# Fitting a helical minibinder to a bacterial biotin carrier protein

The target was the biotin carboxyl carrier protein subunit of a bacterial acetyl-CoA carboxylase, the part that ferries biotin between the enzyme's catalytic sites. The binding site lay mostly in the N-terminal half of the sequence shown, on a set of strands and their neighboring loops.

Target sequence: MEQNFKVKVNDSLDFSIRSAQAEKLDLVNTSPSGYHILHKNKAFKAKLILDDFQKKQYTIRINSNTYQVTILDELDLLIEKMGFSSGNNKKMNHIKAPMPGIIIGLEIKEGDAIKEGDTLLILEAMKMENAITSPKDGIVKSIHIKLNDTVEKGKLLIELE

The starting design was a 63-residue minibinder that met this surface with two helices.

Starting binder: PSEEERIEMMILVLMFLASILRDRLENERLSGEARRMIERNAEILEASIAELERRLAEVRARQ

The two are predicted to dock like this:
Amino acid sequence: MEQNFKVKVNDSLDFSIRSAQAEKLDLVNTSPSGYHILHKNKAFKAKLILDDFQKKQYTIRINSNTYQVTILDELDLLIEKMGFSSGNNKKMNHIKAPMPGIIIGLEIKEGDAIKEGDTLLILEAMKMENAITSPKDGIVKSIHIKLNDTVEKGKLLIELE
Amino acid sequence: PSEEERIEMMILVLMFLASILRDRLENERLSGEARRMIERNAEILEASIAELERRLAEVRARQ
Repeated sequence: MEQNFKVKVNDSLDFSIRSAQAEKLDLVNTSPSGYHILHKNKAFKAKLILDDFQKKQYTIRINSNTYQVTILDELDLLIEKMGFSSGNNKKMNHIKAPMPGIIIGLEIKEGDAIKEGDTLLILEAMKMENAITSPKDGIVKSIHIKLNDTVEKGKLLIELE
Repeated sequence: PSEEERIEMMILVLMFLASILRDRLENERLSGEARRMIERNAEILEASIAELERRLAEVRARQ
């Protein structure tokens, strides 16, 4: 049966809509998460940055602009009323704990120059060692943890410049 | 940016996302639960696109 739901893009537009079908977009995959779009004789570069289908949250970059898309059904609207933050630019400068654990290795110090993929620290979780790597080239701005710290999911560990 | 330009960009954003989700459904091996969630999300996005296209037509008719 038809349901009411709402889709927000950077908190710009809200719609009460019923289910329907829409036309396809001309996409060409250029990398694992990168795409080239041809639409109405214009070309766009697009990238899927975040795919959290369970929370119905997605982050997309098209050319130089970043868009956060959230899908809300009727129950979600009753629970979550505040808008989502406006998408200025994606920030990859904050390295957060992906799970609870203990810091058992710390490979960097403030001021270090690092490359994408460099191991920054080692987190022990579920009796396994998890290497936390840098998402980009940069300089270590601040370190908010030390060896043997216990951290919870989402704890800010390292900030890059 | 005009109301027309903002709606056009939103349509593009949602079309891109819906296309990605449909590609996952066709080309990825998904658990039954994940498949149902992704299909639901794609359907909602596609309905949103249709509504935005209707609004775009209305906006263009006023000009």

All structures and binding outcomes here are computed predictions, with no experiments behind them. Each variant was built on the best design so far and compared with it.

## Helix 2 and the target's N-terminal region

The first substitution was R55Y, on helix 2, where the binder's arginine rested against target F15. With this change, predicted affinity was preserved, and the starting design stayed in place. The tyrosine found no stable partner, and binder contacts with target V7 and I17 also dropped away. This part of the interface probably contributed little.

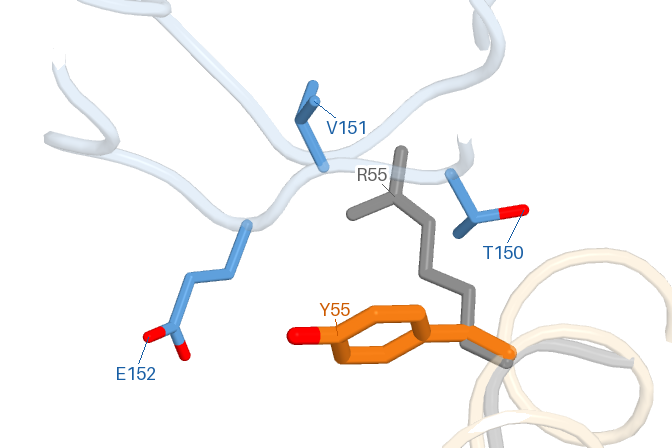
R55Y with the old binder overlaid on the new pose, showing the old side chain in gray, the new one in orange and target T150, V151 and E152 in blue. Dashes in these pictures mark polar contacts in a single prediction; a bond that most other predictions lack is treated as absent in the text.

E43Q removed the charge from a helix 2 glutamate that only grazed target A20. The variant seemed, in the model, to bind about as strongly as the best design so far. The glutamine made no lasting contact. Elsewhere, binder R40 lost its hydrogen bond to target Q3, while binder N41 picked up target K56.

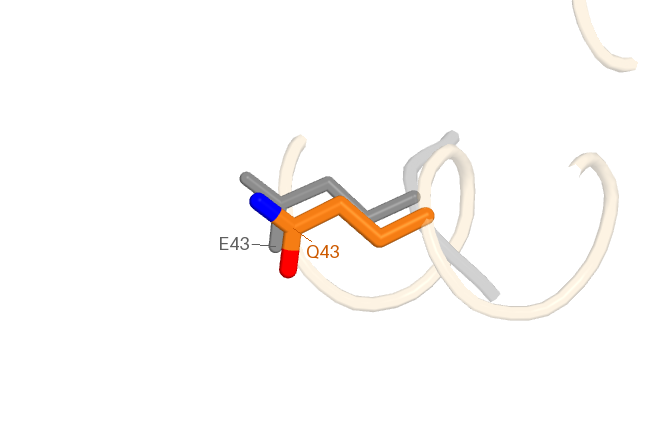
E43Q in close-up, with no target residue near enough to be drawn.

M15K put a charge on helix 1, where the methionine lay against target L25 and H39. Predicted binding came out level with the best design so far. The lysine kept L25 and let go of H39. Its long hydrocarbon stem could plausibly stand in for much of a methionine.

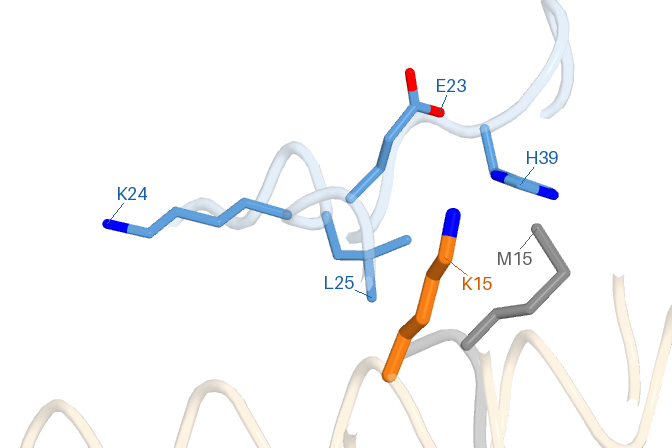
M15K beside target E23, K24, L25 and H39.

E51K reversed the charge of a helix 2 residue that leaned on target I17. For this binder, computed association with the target was on par with the best design so far. The lysine had no consistent contact, and binder R55 came away from target F15, so neither of the old contacts looked essential.

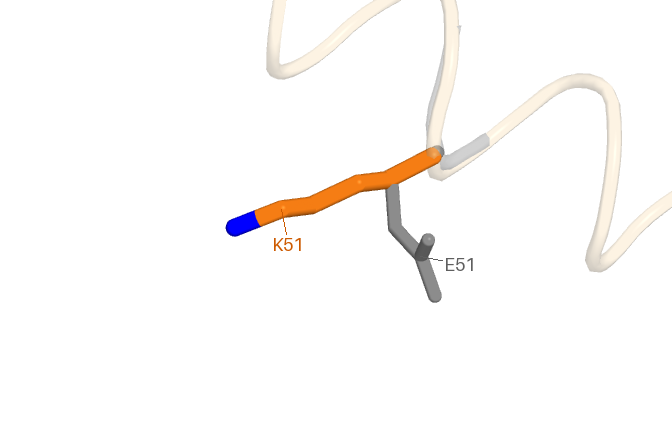
E51K with the old binder overlaid on the new pose and no target residue within drawing range.

Then came A47T. This helix 2 alanine sat against target F5, S19 and A20, and its backbone formed a hydrogen bond with that of A20. The substitution was not predicted to change binding. The larger, branched threonine held none of those contacts steadily, which suggested that this stretch of the target was only loosely engaged.

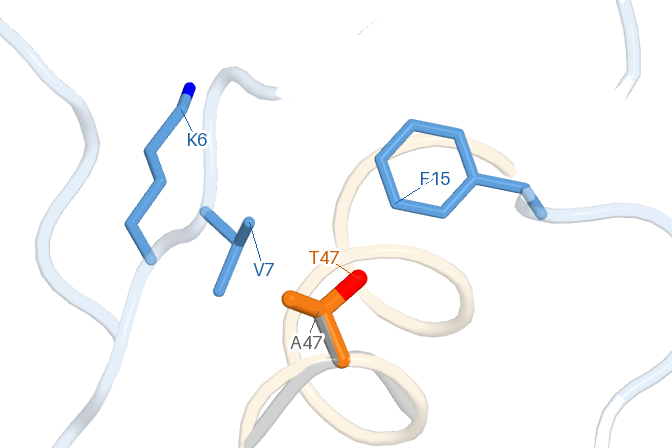
A47T near target K6, V7 and F15, with the old binder overlaid on the new pose.

## Around the target's Y35 and I71

I20L rearranged the branching of a helix 1 side chain that touched target Y35. Relative to the best design so far, it seemed to leave modelled complex formation unaffected. The leucine kept Y35 and also reached target L48, but helix 2 lost some of its hold on target F53 and Q54. The gain and losses may have cancelled.

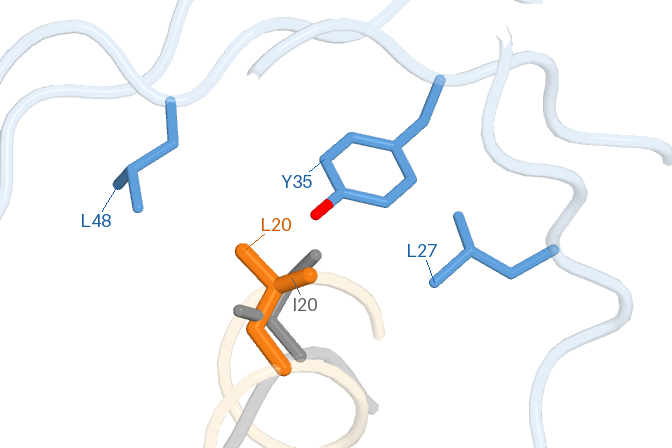
I20L among target L27, Y35 and L48.

E43M offered a hydrophobic replacement for the binder glutamate that brushed target A20. Predicted affinity held steady. The methionine only skimmed target S19. With glutamate, glutamine and methionine all faring alike, position 43 appeared too peripheral for its chemistry to matter much.

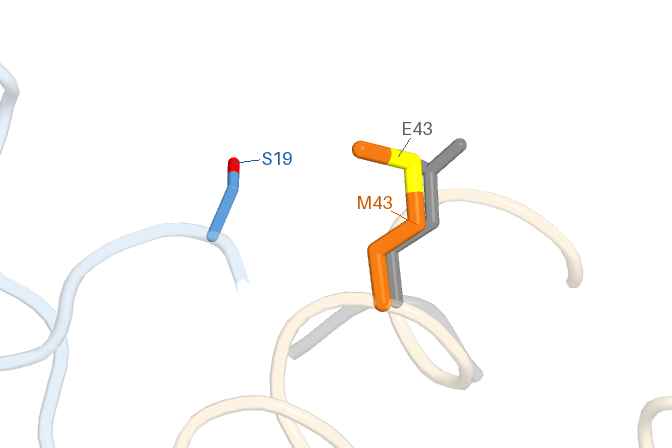
E43M next to target S19.

L45I altered a helix 2 leucine that packed against target I71. This variant was predicted to bind more strongly, and it became the best design so far. The isoleucine touched the same I71, while binder L14 and S48 lost contact with target V7. Branching closer to the backbone may have improved the fit, but the contacts did not explain the gain.

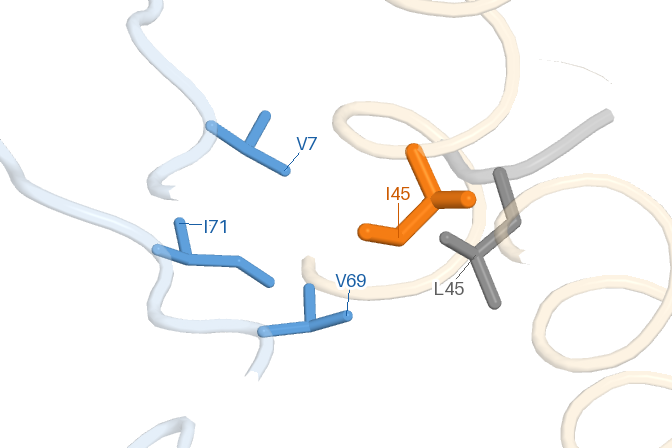
L45I facing target V7, V69 and I71.

F16Y added a hydroxyl to a helix 1 ring surrounded by target L27, Y35, I37, A46, K47 and I60. The computed result was a loss of binding relative to the best design so far, and phenylalanine stayed. The tyrosine made a hydrogen bond to the backbone of target L48 but gave up L27. Nearby, binder L12 lost target L25 and binder M15 lost target H39. Accommodating a polar tip in this largely hydrophobic pocket probably cost more packing than the new bond repaid.

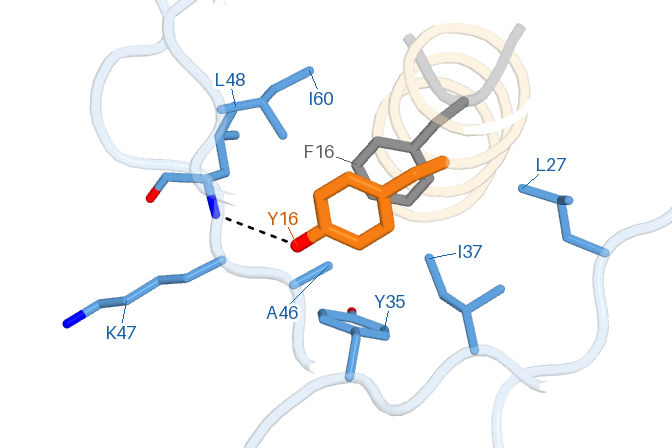
F16Y surrounded by target L27, Y35, I37, A46, K47, L48 and I60.

I20Q+I45L made the binder's contact with target Y35 polar and restored the original leucine against target I71. Predicted association was on par with the best design so far, and neither substitution was kept. The glutamine touched target Y35 and L48, and the leucine still met I71. Since isoleucine at 45 had earlier been favored, either the glutamine made up for its removal or that advantage was not robust. The pair could not distinguish these readings.

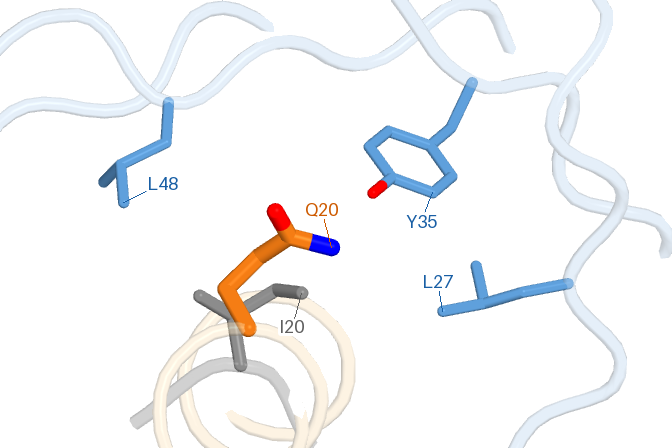
The I20Q substitution beside target L27, Y35 and L48.

## The surface around the target's F53 and Y58

Consider N41Q. The binder's asparagine, on helix 2, formed hydrogen bonds with target Y58 and the backbone of target F53, and also touched target I71. The substitution helped predicted binding and was carried forward alongside L45I. Glutamine kept all those interactions and added packing against target K56, while binder M9 gained target I62. The extra methylene probably let the amide reach its partners while filling more of the space between the proteins.

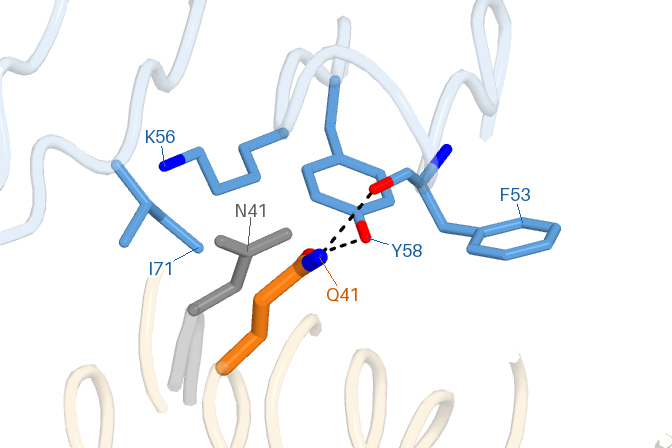
N41Q among target F53, K56, Y58 and I71.

I45F placed an aromatic ring where the binder's isoleucine touched target I71. In the model, complex formation seemed unaffected, so isoleucine remained. The ring spread across target V7, Y58, V69 and I71, but binder L14 lost its own contact with V69. The larger side chain may partly have taken over surface that a neighbor already covered.

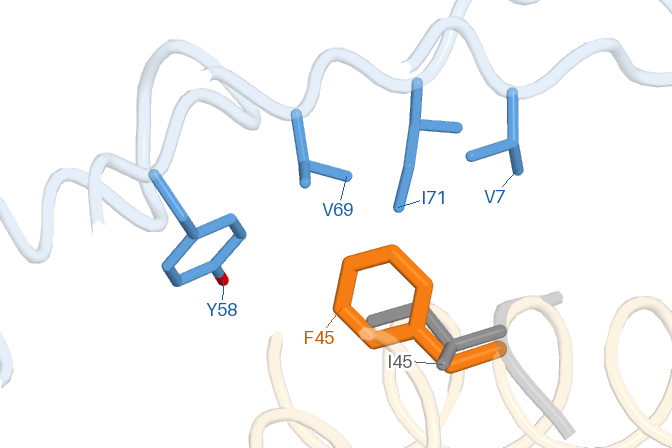
I45F against target V7, Y58, V69 and I71.

Q41L+R55E replaced the binder amide bonded to target F53 and Y58 and reversed the charge of an arginine that by then had no regular partner. Predicted affinity fell sharply, and the pair was discarded. The leucine packed against target F53, K56 and I71 but could form neither hydrogen bond, and the glutamate merely grazed target F15. Binder L21, A34 and M37 also lost contacts with target Y58, F53 and Q54, respectively. Losing the amide was the likelier cause, given that position 55 had tolerated tyrosine, although neither substitution was tested alone.

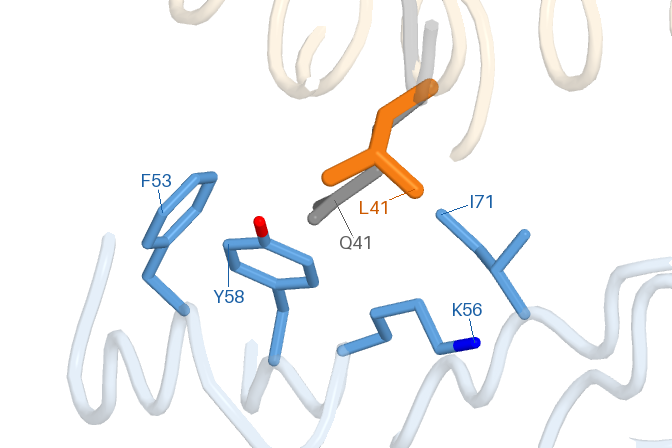
The Q41L substitution among target F53, K56, Y58 and I71.

L17Y enlarged a helix 1 leucine nestled against target Y58, I60 and V69. This variant was predicted to bind far less strongly than the best design so far and was dropped. The tyrosine kept Y58 and I60 and formed a hydrogen bond with target D51, but no longer touched V69. A long, flat ring with a polar end seemed a poor match for a space that suited a compact aliphatic side chain.

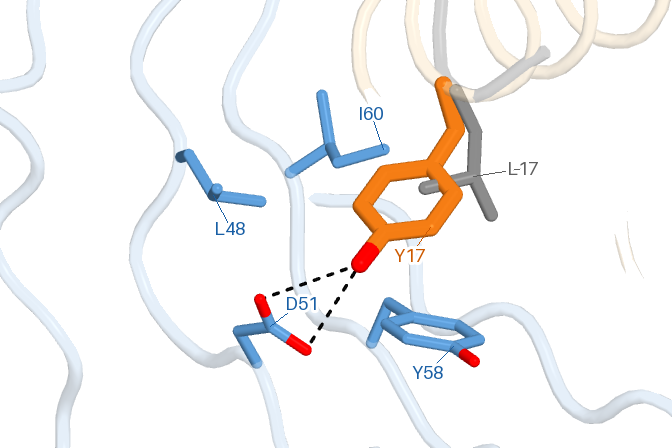
L17Y near target L48, D51, Y58 and I60, with the old binder overlaid on the new pose.

## Along helix 1 and across to helix 2

S19R lengthened a helix 1 serine that made only glancing contact with target L25 and L27. Computed binding matched the best design so far, and the serine was retained. The arginine formed a hydrogen bond with the backbone of L25 and lay against L27. Ordering a long, flexible side chain and stripping away its water may have offset those gains.

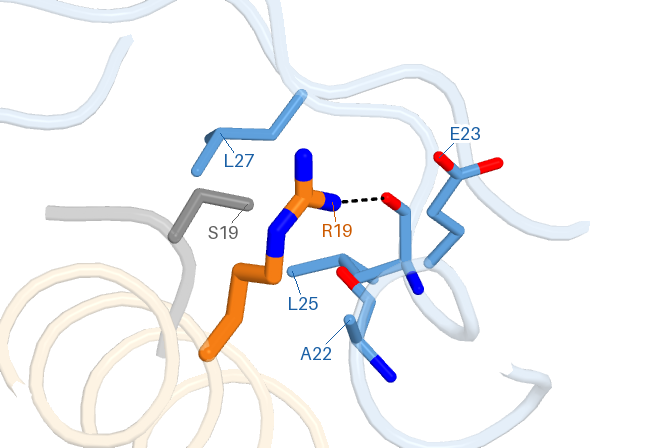
S19R beside target A22, E23, L25 and L27.

M10R+A47G changed a residue on each helix, neither of which had a steady target contact in the best design so far. For the binder carrying both, predicted association was favored, and both were kept. The arginine packed against target V9, formed a hydrogen bond with target S12 and made salt bridges with target D14 and E116. The glycine lightly touched target F15, S16, I17 and A20, while binder R40 and L52 gained target F5 and D14, respectively. Pairing a positive charge with those acids was an appealing explanation, but removing the alanine's methyl group might also have let helix 2 settle closer. The credit could not be divided.

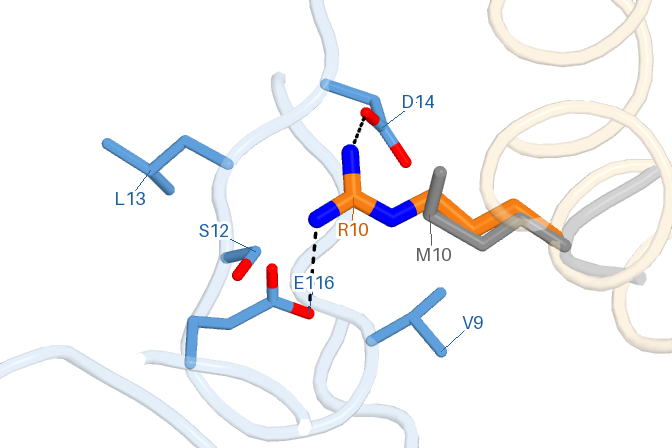
The M10R substitution among target V9, S12, L13, D14 and E116.

That brings us to L17R, another replacement for the binder leucine against target Y58, I60 and V69. It badly hurt predicted binding and was not kept. The variant could not be placed on the target with confidence, so no new contacts could be read from it. Burying a charge there would be costly, and the tyrosine and arginine results together suggested that this pocket resisted longer, more polar side chains.

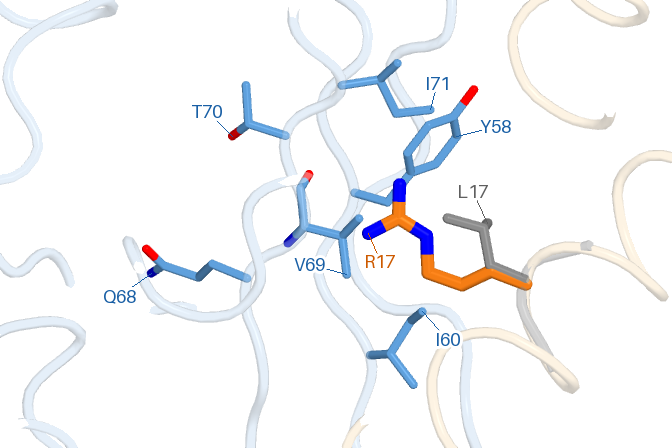
L17R overlaid on the earlier design's pose, near target Y58, I60, V69 and I71.

R6K swapped one positive side chain for another near the start of helix 1, where the arginine just reached target E116. Modelled complex formation seemed unchanged relative to the best design so far, so arginine stayed. The lysine made no persistent contact, and the original one was probably too faint to be missed.

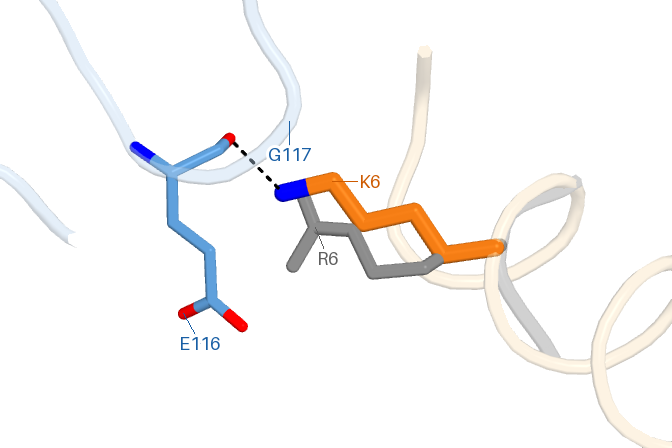
R6K near target E116 and G117.

I44E introduced an acid on helix 2, where the isoleucine packed against target F5 and I71. Predicted affinity was preserved, and the substitution was not adopted. The glutamate kept I71 but lost F5. Binder R40 also lost F5, binder L12 lost target I37, and binder R10 lost its salt bridge to target D14. The contacts did not explain why these losses cost so little, though the glutamate's charge may have remained in water.

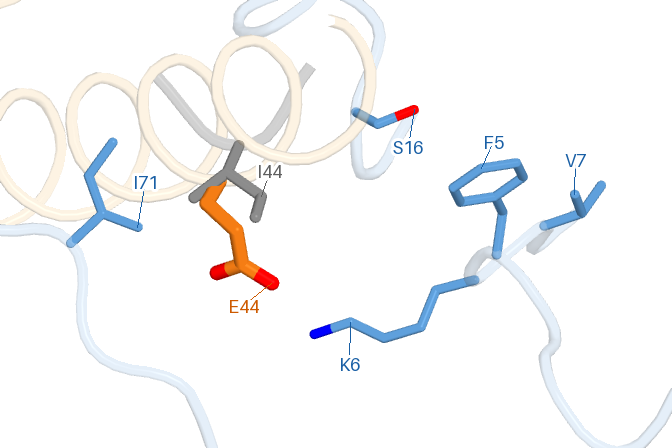
I44E near target F5, K6, V7, S16 and I71.

## The whole interface

The best design overall carried M10R+N41Q+L45I+A47G. It was predicted to bind far better than the starting design, and its interface was modelled with confidence.

Final binder: PSEEERIEMRILVLMFLASILRDRLENERLSGEARRMIERQAEIIEGSIAELERRLAEVRARQ

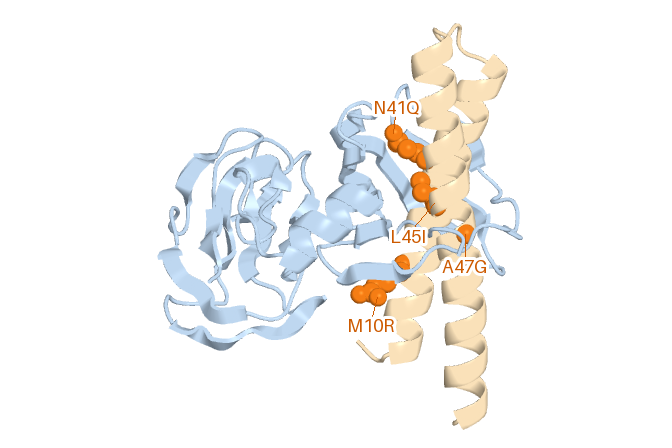
The final complex, with the target in pale blue, the binder in pale orange and the side chains that differ from the start as orange spheres.

The predictions favored a well-fitted hydrophobic center on helix 1: phenylalanine at binder position 16, in the pocket lined by target L27, Y35, I37 and I60, and leucine at 17, against target Y58, I60 and V69. Binder M9, L12 and V13 extended that surface toward target I62 and its neighbors, although they were never varied.

On helix 2, the predictions favored glutamine at 41, with its amide bonded to target Y58 and the backbone of F53. Position 45 suited a hydrophobic residue against target I71, with isoleucine holding an uncertain edge over leucine and phenylalanine adding nothing. Arginine at binder position 10, facing target S12, D14 and E116, was favored together with glycine at 47. Binder positions 6, 15, 19, 20, 43, 44 and 51 accepted the replacements tried, as did 55 with tyrosine.

The predictions argued against a hydroxyl on the ring at 16, against long polar or charged side chains at 17 and, probably, against giving up the amide at 41. In these models, a new hydrogen bond did not make up for disturbing the hydrophobic center.